Engineer: The target is a putative PIN family toxin component of a toxin-antitoxin system from Acidobacteriota.

Target sequence: MSAQEKYRAVFDCNVLVVAAARDKSHARACLRLAEFGYIELFVSRASLEELEDVLNRPGLRKFFPTLTDEVVQAFLIRLRETARFVRKVPKRFSYARDVDDEQYVDLAAAVDAHFIISRDKDLLSLNKGHTTECKEFRQRFRPLRVIEPLDFLREVAAVRNLSVAELRTELEQH

Starting minibinder: NAQREFLLQFLESFPDMSDDEEGLREAERLYELLRENPDDPEVYERIADFMEENPGLKYFYSLYMELVEEEEEEFFSEEEEQ

Predicted starting complex, target first:
């Protein structure tokens, strides 16, 4: 895939938390796609503030003691260097079922993203649900899709004519 | 068993991450349930639902699902090699 035909993606906060906590994860591999320049990753002030808040929670730090202050700071610096920061994110979509995650749809709309990467059941239901809101989402924001990290790796591998295993091998050469 | 160890650790750590009294009682019940029923897949599903339904702790659900996917990939890779 040429640099001019990259997927444009938004990751929810939990995907970024997993990427920080587990180097071997599918979420981390998705972040490496951005670090390698295979995709364009977008973040907003709201998403970065939420991420920093979660990564500083004592419960998470006790659970993953490798998430020291130094490691978390380095992760956030690298993320800011990798992702494209979007200052202005207009409100575009209302989703009463999951108001806190409306920000990811608004960001994705603002940047004409192809994918929101998430494991959140309410966000994932936007693709397949039968409520008025889910149908509105599909009509207004085509071709935007909400998919899980492994499915995103499959999408990128396919356009590069690779298996997921081959793609992950390329990402490890970094 | 990595999945069981992760869930036991999460449930044991839950009081450090929440002061919701109903959630604390449920975490204690689920901890004992998993210890008493380590081979019951419905128990694992209940704990996963508990994580996903807790707004401040959904990142633990995401971490757990990574482990589930890793074990599924290892299982299917072994079958393909045979």
């Amino acid at each position: 895939m040429s640099a001019q035909e990259k997927y444009r993606a938004v990751f929810d906060c939990n995907v970024l938390v997993v990427a920080a906590a587990r180097d071997k994860s599918h979420a981390r591999a998705c972040l490496r796609l951005a670090e390698f320049g295979y995709i364009e990753l977008f973040v907003s002030r709201a998403s970065l503030e939420e991420l920093e808040d979660v990564l500083n929670r004592p419960g998470l730090r006790k659970f993953f003691p490798t998430l020291t202050d130094e490691v978390v700071q380095a992760f956030l610096i690298r993320l800011r260097e990798t992702a494209r920061f979007v200052r202005k994110v207009p409100k575009r979509f209302s989703y009463a079922r999951d108001v806190d995650d409306e920000q990811y749809v608004d960001l994705a709309a603002a940047v004409d993203a192809h994918f929101i990467i998430s494991r959140d059941k309410d966000l994932l239901s936007l693709n397949k649900g039968h409520t008025t809101e889910c149908k509105e989402f599909r009509q207004r924001f085509r071709p935007l899709r909400v998919i899980e990290p492994l499915d995103f790796l499959r999408e990128v591998a396919a356009v590069r004519n690779l298996s997921v295993a081959e793609l992950r091998t390329e990402l490890e050469q970094h | 068993n990595a999945q069981r160890e992760f869930l036991l650790q999460f449930l044991e750590s839950f009081p450090d991450m929440s002061d919701d009294e109903e959630g604390l009682r449920e975490a204690e019940r689920l901890y004992e349930l998993l210890r008493e029923n380590p081979d019951d897949p419905e128990v694992y599903e209940r704990i996963a639902d508990f994580m996903e339904e807790n707004p401040g702790l959904k990142y633990f659900y995401s971490l757990y699902m990574e482990l589930v996917e890793e074990e599924e990939e290892e299982f299917f890779s072994e079958e393909e090699e045979q």

Analyst: All structures and binding effects here are computed, not measured, and could be mistaken.

Engineer: In the first round, do the binder swaps E52N, Y59K and L63R make binding tighter or looser?

Analyst: Far looser, by prediction, with no reliable pose. Binder Tyr59 originally rests against target Val17, Val54 and Leu60, and binder Leu63 against Val18, Arg22 and Phe64. Putting charges on that largely greasy surface probably costs more than changing Glu52.

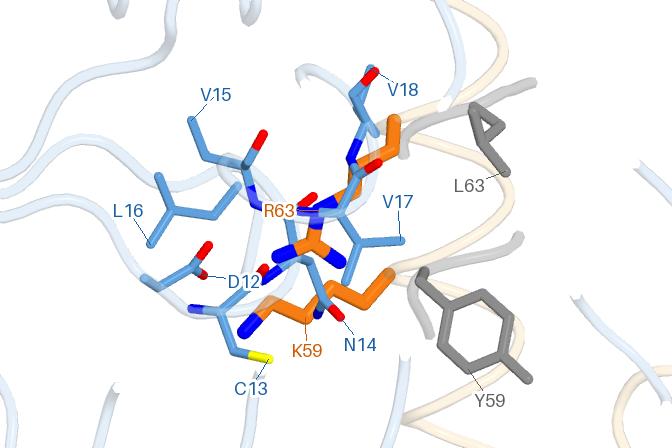
L63R and Y59K overlaid on the earlier pose near target Asn14, Val17 and Val18, with old side chains gray, new ones orange and target residues blue. Here and below, any dashes link polar atoms that lie close in one sampled model; the description keeps to bonds found in a majority of the models.

Engineer: Do F6A, K58R and S62T strengthen or weaken the grip?

Analyst: They weaken the predicted grip greatly, leaving the placement uncertain. Alanine removes the binder ring that meets target Phe63, a plausible cause, though the other swaps could contribute.

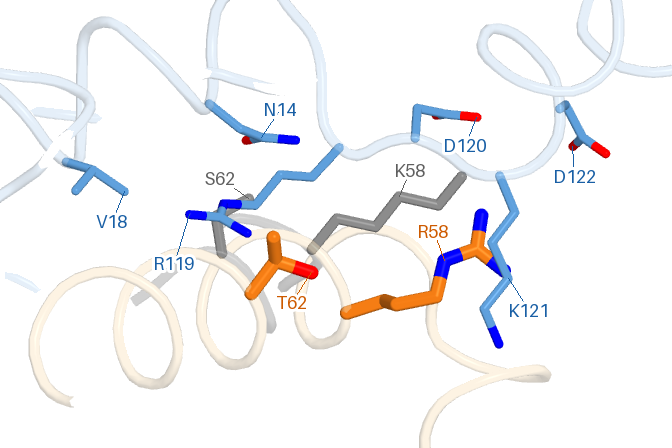
K58R and S62T overlaid on the earlier pose near target Asn14, Arg119 and Asp120.

Engineer: Are F6L and E70S tolerated?

Analyst: No, predicted affinity falls. Binder Leu6 still touches target Phe63, but Ser70 loses glutamate's salt bridge to target Arg22. A new bridge from binder Glu73 to target Arg168 apparently cannot compensate.

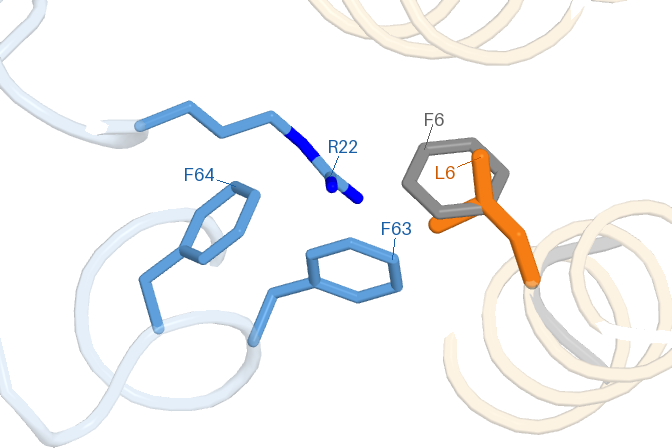
F6L beside target Arg22, Phe63 and Phe64.

Engineer: Is binding tighter or looser with K58R and E69I?

Analyst: Looser in the prediction. Binder Arg58 pairs with target Asp122 as well as Asp120, but Ile69 gives up a hydrogen bond to target His26 and a salt bridge to Arg119. Those polar losses may outweigh the gain.

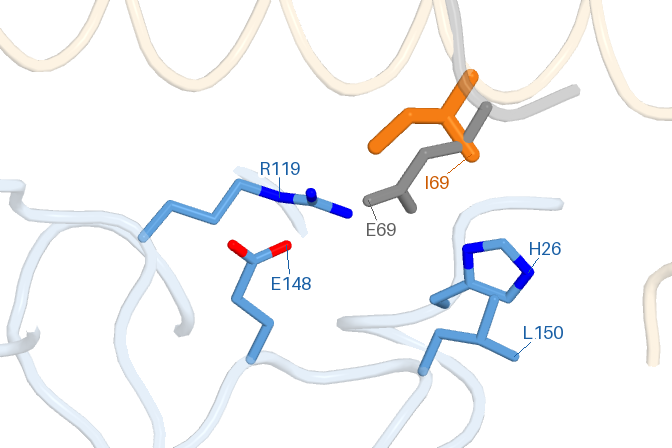
E69I near target His26, Arg119 and Glu148.

Engineer: What do Y59P and L63M do to the grip?

Analyst: They strengthen it in the model, and this becomes the template. Binder Pro59 trades tyrosine's contacts for target Asn14, while flexible Met63 keeps leucine's partners and adds target Val17 and Ala21. Binder Phe10 and Ser13 also settle against target Phe63. A closer fit seems likely, but neither swap can be credited alone.

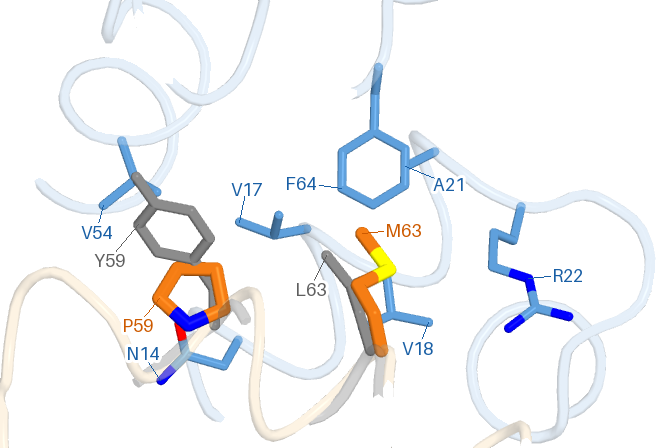
L63M and Y59P among target Asn14, Val17, Val18, Ala21 and Phe64.

Engineer: Does that template tolerate F6I and F10D?

Analyst: No, predicted affinity drops sharply and the pose changes. Both binder phenylalanines lie against target Phe63 in the template, and neither replacement keeps a stable contact. That ring probably needs a nonpolar cover, which aspartate cannot supply.

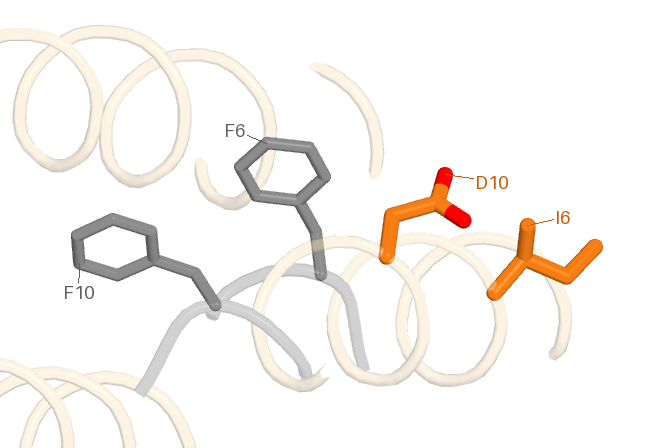
F6I and F10D, with the old binder overlaid on the new pose and no target residue near enough to draw.

Engineer: Do E52L, P59G and E73T tighten or loosen binding?

Analyst: They loosen it, as modelled. Binder Leu52 loses a hydrogen bond to target Lys121's backbone, and Thr73 loses one to His26. Gly59 exchanges proline's packing on target Asn14 for a backbone hydrogen bond, and may make the binder floppier.

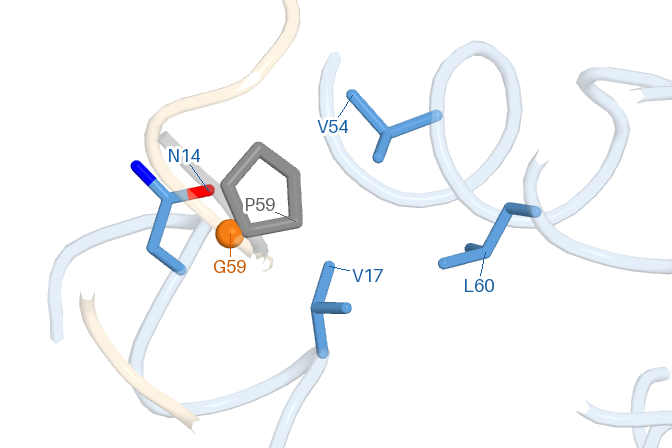
P59G near target Asn14, Val17, Val54 and Leu60.

Engineer: Is the grip stronger or weaker with F6R, D16N and F60M?

Analyst: Much weaker by prediction, without a dependable pose. The swaps remove two binder rings from target Phe63 and Phe64, plus the charge that pairs with target Lys62. Any of these losses could matter.

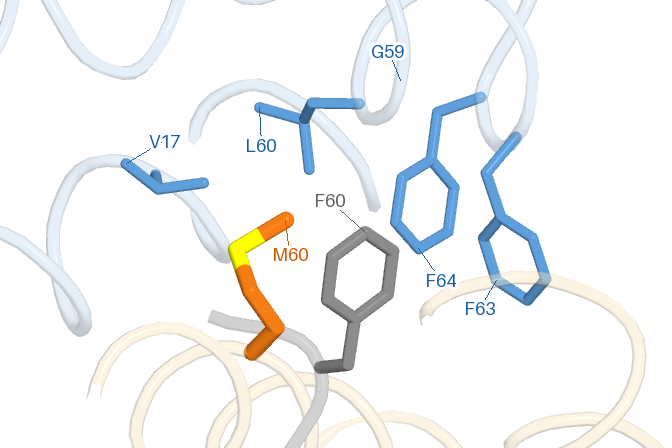
F60M overlaid on the earlier pose near target Leu60, Phe63 and Phe64.

Engineer: Are D16E and M63W tolerated?

Analyst: Yes, with predicted affinity about unchanged, so the template stays. Binder Glu16 only grazes target Lys62, losing the salt bridge. Trp63 keeps target Ala21, Arg22 and Phe64 but leaves Val17 and Val18, so this site seems to accept a bulkier hydrophobic group.

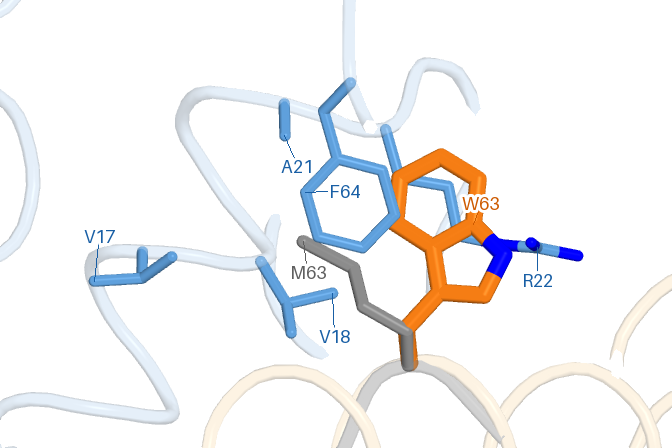
M63W near target Val18, Ala21, Arg22 and Phe64.

Engineer: Do F6M and E66T bind more tightly or more loosely?

Analyst: Far more loosely, the model says, with no trustworthy pose. Binder Glu66 accepts backbone hydrogen bonds from target His26 and Ala27 and pairs with Arg119. Short, neutral threonine is unlikely to do both, although losing Phe6 clouds the blame.

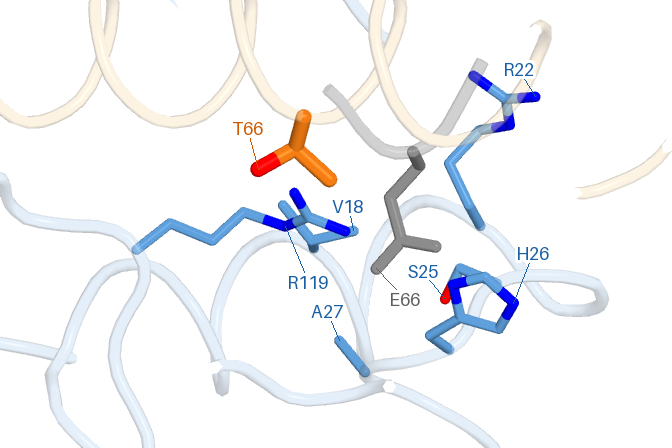
E66T overlaid on the earlier pose near target His26, Ala27 and Arg119.

Engineer: Do E21P and E66D strengthen or weaken the hold?

Analyst: They weaken the predicted hold. Binder position 21 has no lasting target contact either way, and Asp66 keeps glutamate's partners. Binder Phe60 slips off target Phe64, but the contacts explain little else.

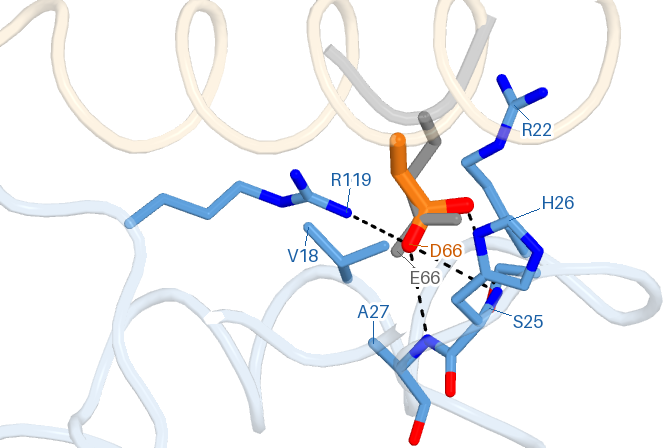
E66D beside target Ser25, His26, Ala27 and Arg119.

Engineer: Are Q9R, G56E and L67I tolerated?

Analyst: Yes, and predicted affinity even improves, making this the template. Binder Arg9 still lies against target Phe63 and adds a hydrogen bond to its backbone. Positions 56 and 67 only brush the target, before and after. That suggests arginine helps, though it is never tried alone.

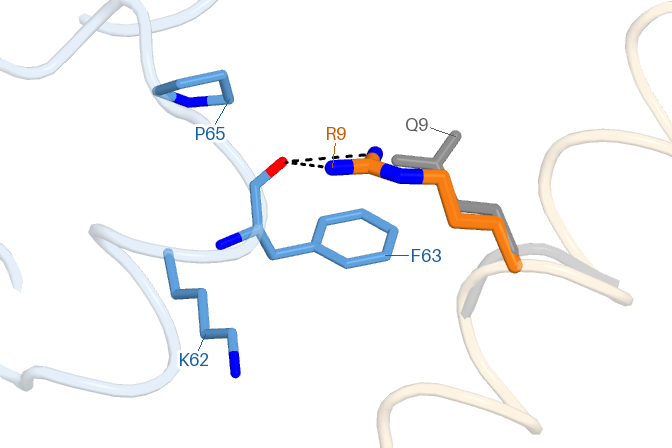
Q9R beside target Lys62, Phe63 and Pro65.

Engineer: Is binding tighter or looser with E52Y and E66D?

Analyst: Looser, as computed, although binder Tyr52 gains hydrogen bonds to target Asp120 and Asp122. Asp66 again keeps its partners, and binder Phe60 again leaves target Phe64. Binder Met63 also loses target Ala21, and Glu70 switches from target Arg22 to Arg168. Perhaps the shorter acid pulls its helix out of position.

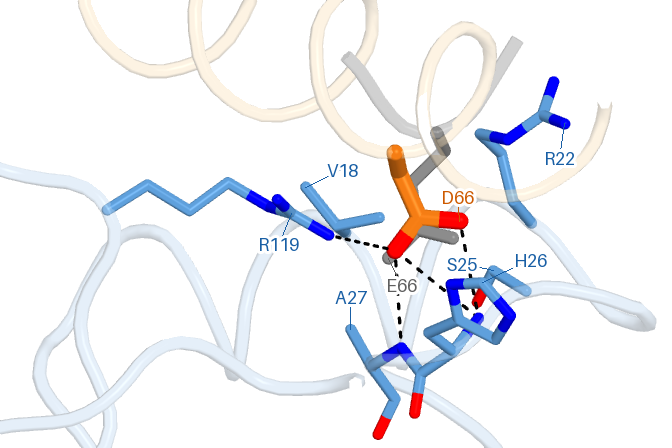
E66D near target Val18, His26, Ala27 and Arg119.

Engineer: What happens to the grip with F6L, M63R and E70D?

Analyst: It is predicted to weaken greatly, and no convincing pose emerges. Arginine again puts a charge where the binder covers target Val18 and Phe64. Losing the Phe6 ring and shortening the acid facing target Arg22 may add to the damage.

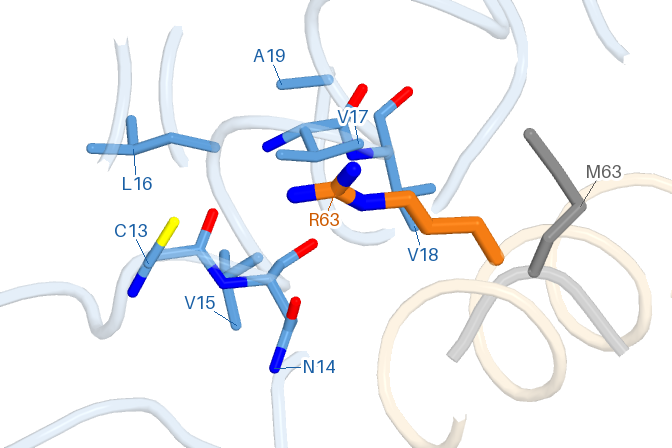
M63R overlaid on the earlier pose near target Asn14, Val17 and Val18.

Engineer: Are M17L, E21P and E52F tolerated?

Analyst: Yes, predicted affinity is about level, and the template stands. Binder Leu17 touches target Gly59 instead of Phe63. Phe52 lies against target Asp120 and Lys121, shedding both a charge repulsion and a hydrogen bond, which may cancel. Pro21 stays clear of the target, and its acceptance here points to E66D in the earlier pairing.

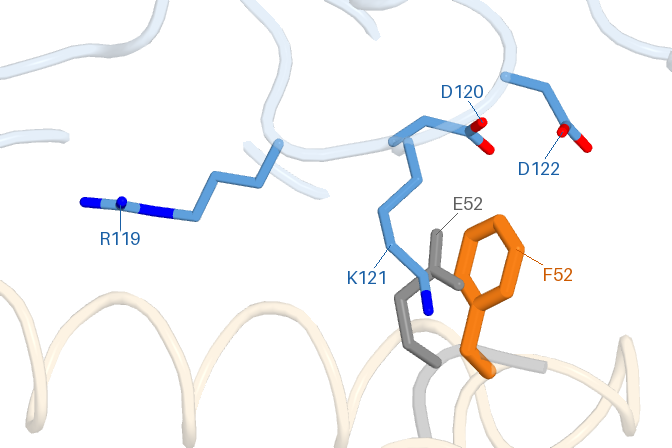
E52F beside target Asp120, Lys121 and Asp122.

Engineer: Do S62A, M65K and E70Q tighten or loosen binding?

Analyst: Neither, predicted binding is about the same, so they are not kept. Binder Ala62 nestles against target Asn14, and Lys65 rests on Arg119 as methionine does. Gln70 replaces the salt bridge with hydrogen bonds to target Arg22 and the Lys24 backbone, so charge may be optional there.

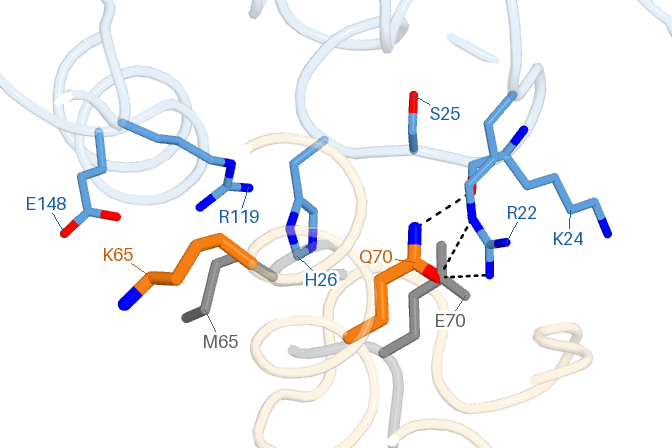
E70Q and M65K near target Arg22, Lys24 and Arg119.

Engineer: Do E52F and M65K strengthen or weaken the grip?

Analyst: Neither, the modelled grip is essentially unchanged. Binder Phe52 again trades its hydrogen bond for packing, across target Asp120, Lys121 and Asp122, and Lys65 keeps target Arg119. Both positions appear accommodating.

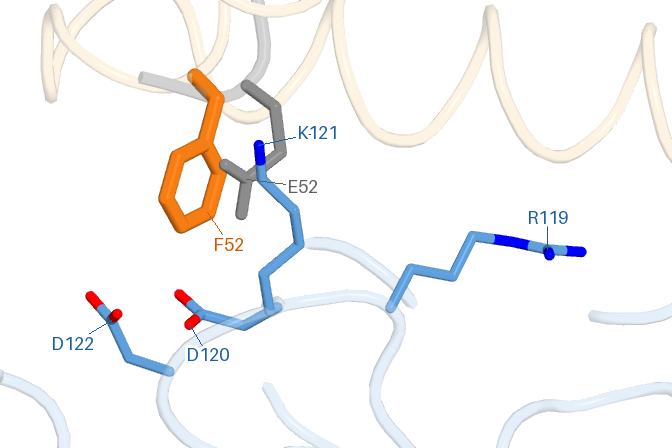
E52F against target Asp120, Lys121 and Asp122.

Engineer: Which design is best overall?

Analyst: The template carrying Q9R, G56E, Y59P, L63M and L67I. It is predicted to bind far better than the start, with a confidently modelled interface.

Its sequence: NAQREFLLRFLESFPDMSDDEEGLREAERLYELLRENPDDPEVYERIADFMEENPELKPFYSMYMEIVEEEEEEFFSEEEEQ

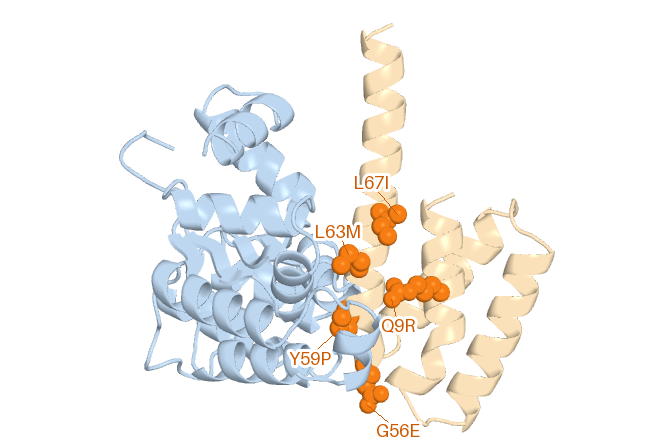
The final complex, with the target pale blue, the binder pale orange and side chains that differ from the start as orange spheres.

Engineer: What does this target want from a binder?

Analyst: The predictions favor nonpolar cover for target Phe63 and Phe64, from binder Phe6, Phe10 and Phe60, with Arg9 bonding to the backbone alongside. They also favor Pro59 together with a hydrophobic residue such as methionine at 63, over target Val18 and Ala21.

On the polar side, they favor binder Glu66 and Glu69 facing target His26 and Arg119, Glu73 at His26, and glutamate or glutamine at 70 for target Arg22. Binder positions 52 and 65 allow some variety.

They argue against replacing Phe6, shortening Glu66, or putting positive charge at binder positions 59 and 63. Since every swap comes with others, each of these preferences is an inference.